# Reshaping a nanobody against a Sel1 repeat protein

The target is a Sel1 repeat family protein from Akkermansiaceae, possibly a single domain of it. Its site is almost entirely helical, with hydrophobic side chains lying among polar and charged ones. The binder is a 124-residue nanobody that reaches the site with all three CDR loops.

Target sequence: MKDDSETEYELGAKAFREGRAGEGAEHLRRAAFAGHAEAQNQLARIYFAQTRSRDDIGRLEAAAQSGDHVAMFVLAMCFIDGKLIDKDTDKAMTVLQHAAKRGNLMAASMLRGTQAS

Starting nanobody: DVQLVESGGGLVHPGGSLRLSCAASGRTFSLFSMGWFRQAPGKDREFVAAILLVTGITYYADSVQGRFTISRDNDKNSVYLQMNSLKPEDTAVYYCAAPSLYGNLDRSEDYAYWGRGTQVTVSS

The two are predicted to dock like this:
Amino acid sequence: MKDDSETEYELGAKAFREGRAGEGAEHLRRAAFAGHAEAQNQLARIYFAQTRSRDDIGRLEAAAQSGDHVAMFVLAMCFIDGKLIDKDTDKAMTVLQHAAKRGNLMAASMLRGTQAS
Amino acid sequence: DVQLVESGGGLVHPGGSLRLSCAASGRTFSLFSMGWFRQAPGKDREFVAAILLVTGITYYADSVQGRFTISRDNDKNSVYLQMNSLKPEDTAVYYCAAPSLYGNLDRSEDYAYWGRGTQVTVSS
Repeated sequence: MKDDSETEYELGAKAFREGRAGEGAEHLRRAAFAGHAEAQNQLARIYFAQTRSRDDIGRLEAAAQSGDHVAMFVLAMCFIDGKLIDKDTDKAMTVLQHAAKRGNLMAASMLRGTQAS
Repeated sequence: DVQLVESGGGLVHPGGSLRLSCAASGRTFSLFSMGWFRQAPGKDREFVAAILLVTGITYYADSVQGRFTISRDNDKNSVYLQMNSLKPEDTAVYYCAAPSLYGNLDRSEDYAYWGRGTQVTVSS
């Protein structure tokens, strides 16, 4: 029996295959916020693809502020790479801690990696 | 820790203007937004305005929309509240505040850091 997050992920995948990107993204967000690991990864890739300029950072910041932990993760990566906003690893680590606390699995994995160093 | 210090309060006539300032110091890298709350005598503290510090996106309570403008100067770790067209109802102690990264910008319970407040009195 599939849980709700797997069902939402599959509905999102179907919508994307059928060319309904808006509907697909909606389902993907629901799956990601329910803890679905691949949904989180895929949503992050979509957010990265949409973040091409400093103006795009505003959308990430607003989403992160509203609790979107995948947007928090992507924003943290922008602080780390320093291409669109000034590099700031202290801010990045703070955002990653918040994202992990909210259930972001990529943020949790990165924080474990920095402890191992 | 972060410390917040407000200034700029005072007495003005209805229709007048004031500009409040808030300077942040200490571990300011932990701040991603800052805002203003106000508290009139006998009332609960209420949200006024907030600003996101990376890009400057702003939020306002309905009662001040169009009259108040929040802005920031990241080099000085400061935010400002320009208050125009002031009304007697705007009389309150105004508090600068900064929330944790998580939470609603209009809920005082989600704010971790608070200034001591500055009095604004609008009276004929």

Nothing here has been measured: every structure and outcome is a computer prediction. Residues are numbered sequentially along each chain, not by an antibody scheme. Mutations are always in the binder, and each variant is compared with the baseline, the best design up to that point.

## CDR3 and CDR2 around target Q65

Does L105M reduce predicted binding to the target?

Result: Yes, sharply. In CDR3, binder L105 rests against target Q65, while the methionine variant has no reliable modelled pose. A compact, branched side chain may suit this spot better than a long, flexible one.

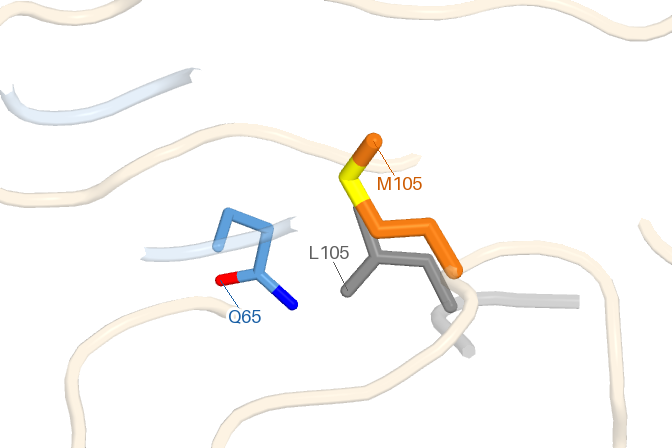
L105M beside target Q65, with the old side chain in gray, the new one in orange and target residues in blue. In every panel, a dashed line is a polar contact in that particular model; the text follows the consensus of the predictions, so the two can differ.

Quick check on Y102F+G103L: predicted gain, loss, or wash?

Result: Loss. Binder Y102 lies against target M72 and H98, and the backbone of binder G103 hydrogen-bonds to target Q65. The variant cannot be placed with confidence. Removing the hydroxyl could matter, as could replacing a flexible glycine with a bulky residue.

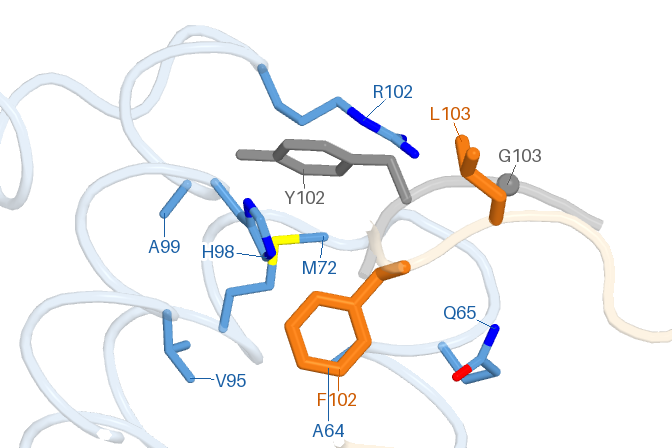
Y102F+G103L among target residues including Q65, M72, H98 and R102.

Would Y59L+L105Y help or hurt the modelled interaction?

Result: Hurt, and badly. Binder Y59, in CDR2, only grazes target A62, whereas L105 leans on target Q65. The variant's pose is uncertain. A large ring may fit poorly at 105, but its effect cannot be separated from that of Y59L.

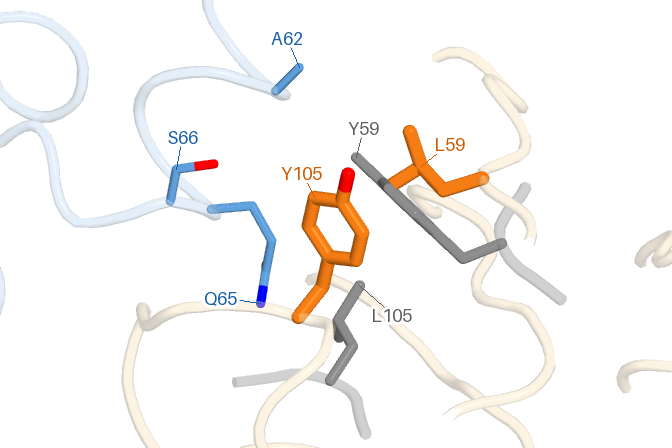
Y59L+L105Y near target A62, Q65 and S66.

## CDR1 and its CDR2 neighbours

Verdict on F32L+Y59R?

Result: Strongly detrimental in the prediction. Binder F32, in CDR1, sits against target F79, K91, T94 and V95, and no dependable pose emerges for the variant. Leucine plausibly covers this largely nonpolar patch less well, though the new charge at 59 may also contribute.

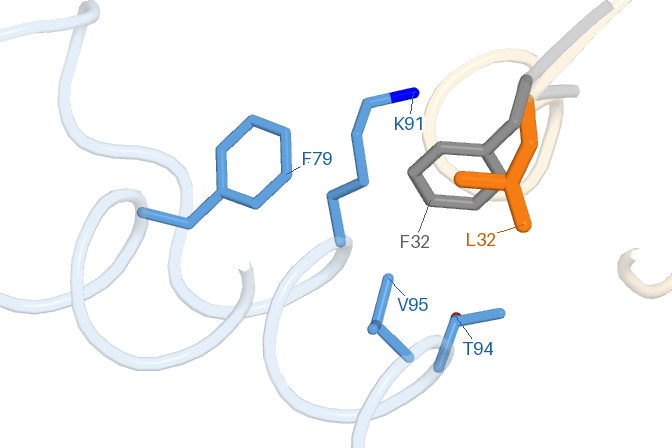
F32L against target F79, K91, T94 and V95.

Is F29W expected to be affinity-enhancing, affinity-reducing, or neutral?

Result: Affinity-reducing, by a wide predicted margin. Binder F29 lays its ring against target D90 and hydrogen-bonds through its backbone to target K91. With tryptophan, the nanobody has no convincing placement, perhaps because the larger ring crowds this charged spot.

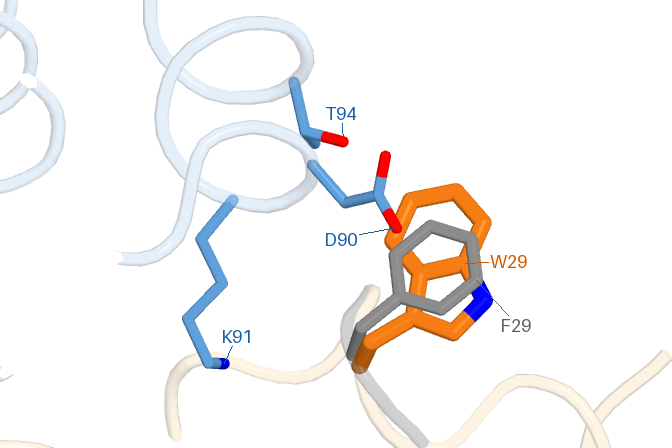
F29W beside target D90, K91 and T94.

Does F29S weaken predicted binding?

Result: No, it strengthens it, and this variant becomes the baseline. Serine gives up the packing against target D90 but keeps the backbone hydrogen bond to target K91. The ring therefore seems dispensable, and a small polar residue may be more comfortable beside these charges.

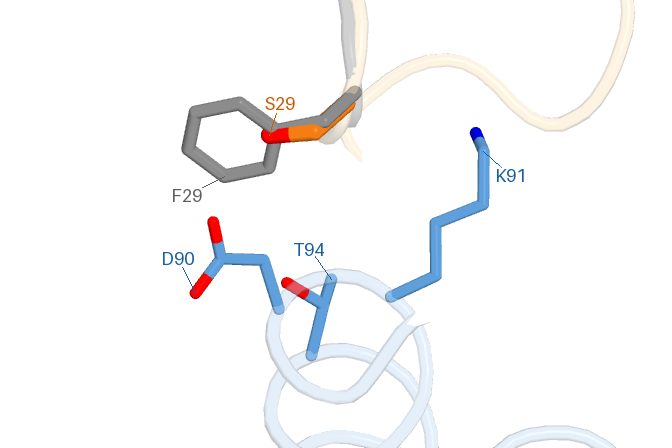
F29S beside target D90, K91 and T94.

Is S33F+L52M a computed gain, loss, or wash?

Result: A large loss. Binder S33, in CDR1, just brushes target Q65, while binder L52, in CDR2, lies against target E61 and Q65. The variant finds no trustworthy pose. Either added bulk at 33 or altered shape at 52 could disturb the fit.

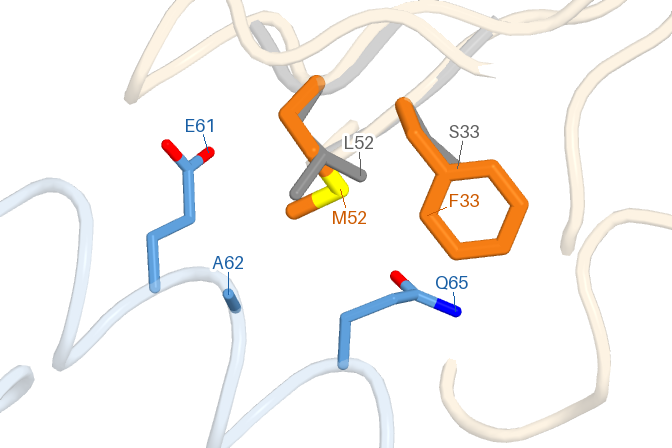
S33F+L52M, laid onto the earlier design's pose, near target E61, A62 and Q65.

## CDR3 and position 54 along the target helices

Would L101F+L105Q help or hurt predicted binding?

Result: Help, and both mutations enter the baseline. In CDR3, binder L101 meets only target H98, but phenylalanine also reaches target M72 and V95, nonpolar partners well suited to a ring. Binder Q105 replaces packing on target Q65 with a hydrogen bond to it.

The neighbours adjust too. Binder Y102 leaves target M72 and H98, loses a backbone bond to target R102 and hydrogen-bonds to target E61. Binder V54 gains contact with target F79 and I85. This variant alone cannot apportion the credit.

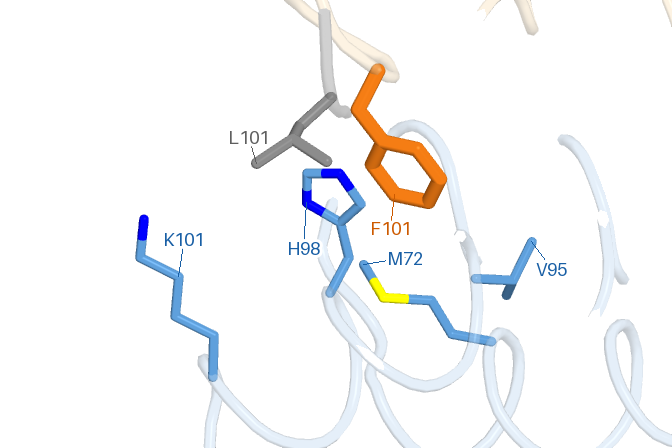
L101F against target M72, V95 and H98.

What is the verdict on V54I+F101L?

Result: Predicted to be very detrimental. In CDR2, isoleucine at 54 keeps its contacts with target E61 and F79, trades target I85 for L75 and adds a backbone bond to target R54. Leucine at 101 retains only target H98, and binder Y102 swings from target E61 back to M72. The CDR3 changes may outweigh the new CDR2 contacts.

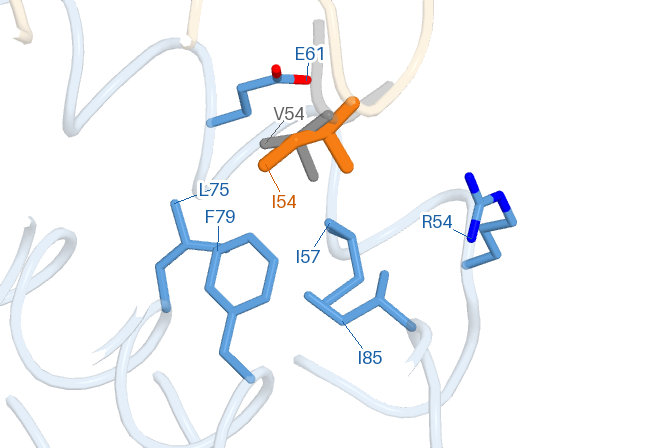
V54I among target residues including R54, E61, L75, F79 and I85.

How does the prediction classify Y102G: affinity-enhancing, affinity-reducing, or neutral?

Result: Strongly affinity-reducing. Binder Y102 hydrogen-bonds to target E61 and nestles against E61, A64 and Q65, whereas glycine only skims the surface. Binder G103 also loses its backbone bond to target Q65. Binder F101 picks up target A64 and Q65, apparently too little to replace the tyrosine's ring and hydroxyl.

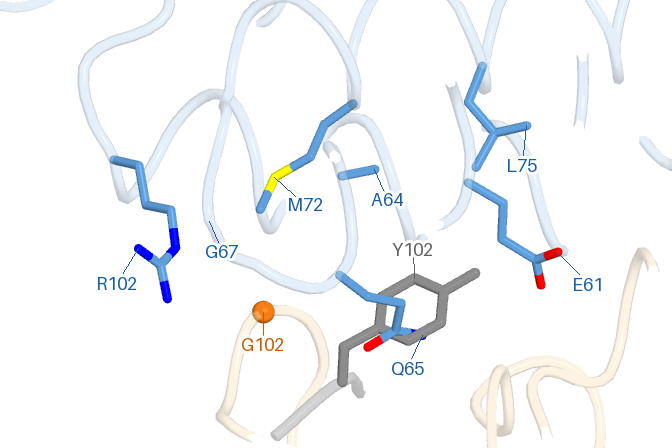
Y102G near target residues including E61, A64, Q65 and R102.

Does V54I+Y102G lower predicted binding?

Result: Yes, though less severely than Y102G alone. The tyrosine's contacts and the bond from binder G103 to target Q65 vanish again. Meanwhile binder I54 reaches target L75 and R54, binder L52 meets target A62, and the backbone of binder L53 bonds to target E61. The milder loss suggests that isoleucine helps in this setting.

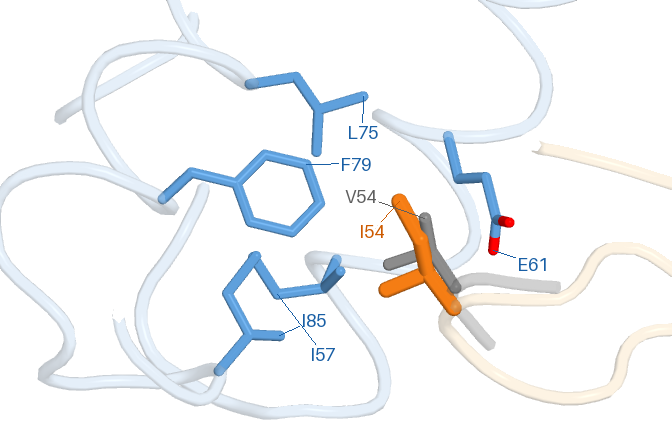
V54I near target I57, E61, L75, F79 and I85.

Gain, loss, or wash for F101L by itself?

Result: A large predicted loss. Without the ring that spans target M72, V95 and H98, the nanobody's pose becomes unreliable. This isolates the value of binder F101, at least alongside Q105, and suggests that F101L is enough to explain the setback of V54I+F101L.

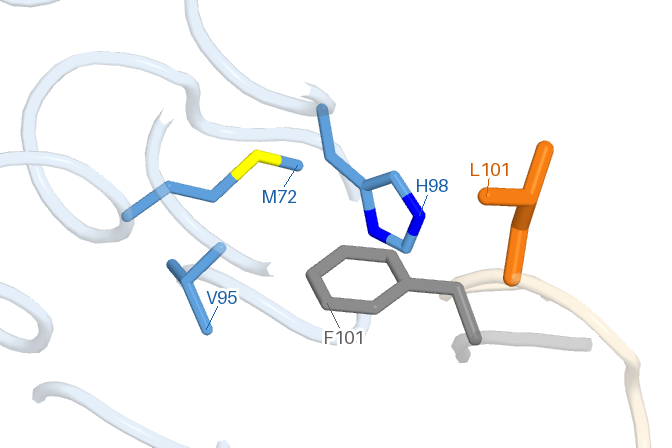
F101L beside target M72, V95 and H98.

Is N104L expected to help or hurt the interaction?

Result: Hurt, considerably. Asparagine and leucine at this CDR3 position both make only glancing contact with target Q65, and the backbone bond from binder S29 to target K91 is present in the variant. The contacts do not explain the drop. Asparagine may support the loop's shape.

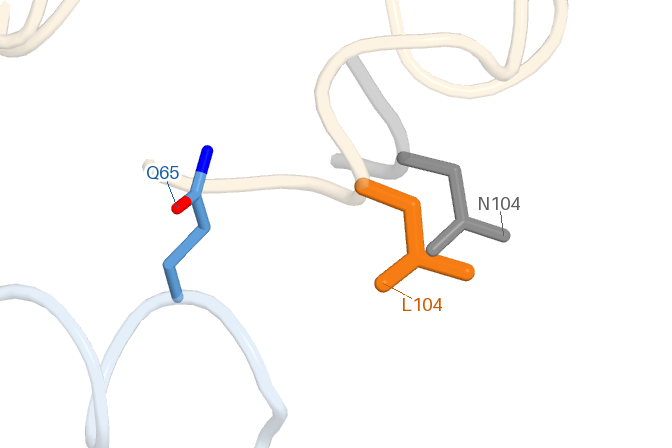
N104L near target Q65.

And the verdict on V54I+Q105L?

Result: Beneficial in the prediction, so the pair joins the baseline. Binder I54 keeps its backbone bond to target E61 and packs against E61, L75 and F79, letting go of I85. Binder L105 returns to packing on target Q65 in place of a hydrogen bond, and binder F32 loses touch with target F79.

Isoleucine's extra carbon may fill the hydrophobic patch better, consistent with its softening of Y102G. Neither mutation is tested alone on this baseline, so the credit stays shared.

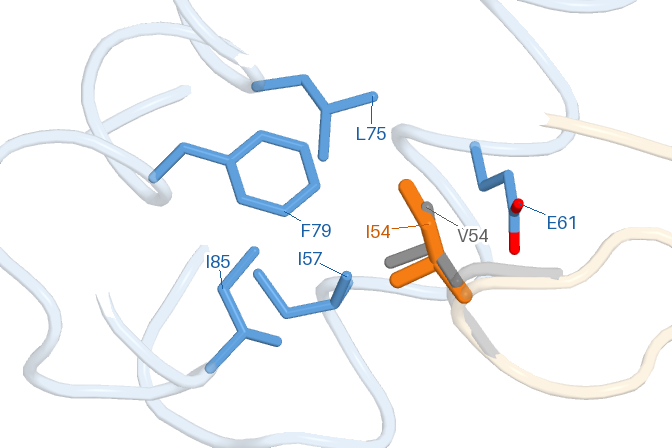
V54I against target residues including E61, L75, F79 and I85.

## Polar side chains in CDR2 and CDR3

Does T55V+Y59Q come out as affinity-enhancing, affinity-reducing, or neutral?

Result: Predicted to be heavily affinity-reducing. Binder T55 lies against target I57 and G58 and hydrogen-bonds to target E61 through both backbone and side chain. Binder Y59 is only lightly in touch with target Q65. The variant has no secure pose. Valine resembles threonine but lacks its hydroxyl, a plausible cause, although Y59Q may share the blame.

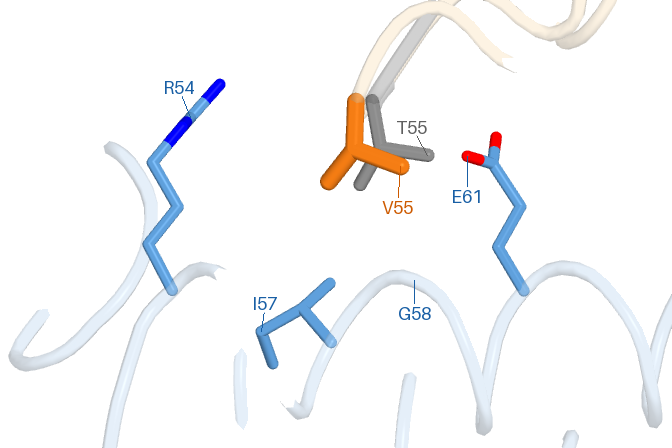
T55V beside target R54, I57, G58 and E61.

Does N104L reduce predicted binding now that the baseline carries I54 and L105?

Result: Yes, steeply again. Binder N104 grazes target Q65, and leucine makes no lasting contact with the target. So small a contact change explains little, which again hints at a role within the loop.

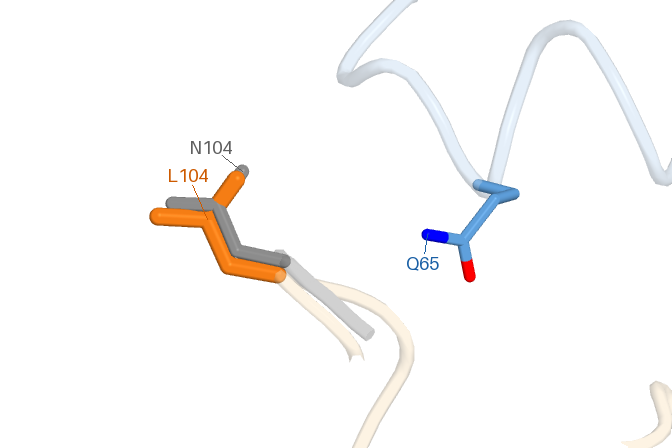
N104L beside target Q65.

## The assembled interface

The best design overall carries F29S+V54I+L101F, with position 105 back at its original leucine. It is predicted to bind far better than the starting nanobody, and its modelled interface is confident.

Final nanobody: DVQLVESGGGLVHPGGSLRLSCAASGRTSSLFSMGWFRQAPGKDREFVAAILLITGITYYADSVQGRFTISRDNDKNSVYLQMNSLKPEDTAVYYCAAPSFYGNLDRSEDYAYWGRGTQVTVSS

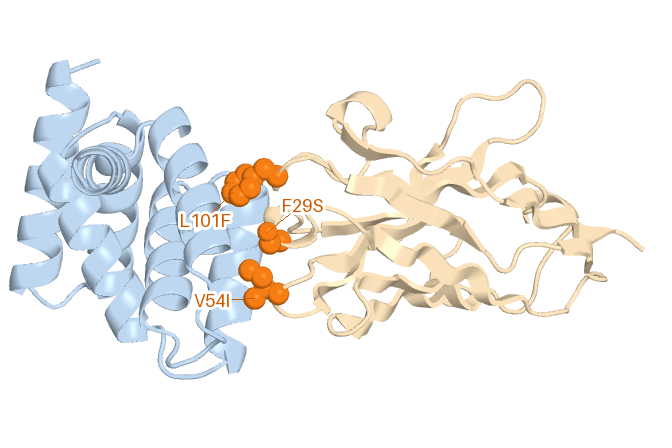
The whole final complex, with the target in pale blue, the binder in pale orange and side chains that differ from the start as orange spheres.

## What this target wants

The predictions favor a binder that satisfies target E61 and Q65 while covering the nonpolar patches nearby. Target E61 takes hydrogen bonds from the hydroxyls of binder T55 and Y102 and the backbones of I54 and T55. Target Q65 bonds to the backbone of binder G103 and is flanked by binder L52 and L105. Glutamine at 105 is workable alongside F101.

For packing, the predictions favor phenylalanine at binder 101 over target M72, V95 and H98. More tentatively, they favor isoleucine at 54 against target L75 and F79, and phenylalanine at 32 over target K91, T94 and V95. At binder 29, a small polar side chain suffices, with the backbones of 29 and 31 holding target K91.

The clearest things to avoid are tryptophan at binder 29, glycine at 102, leucine at 104, methionine at 105 and a return to leucine at 101. Changes at 32, 33, 52, 55, 59 and 103 fare poorly only in pairs, so the case for leaving each alone is less certain.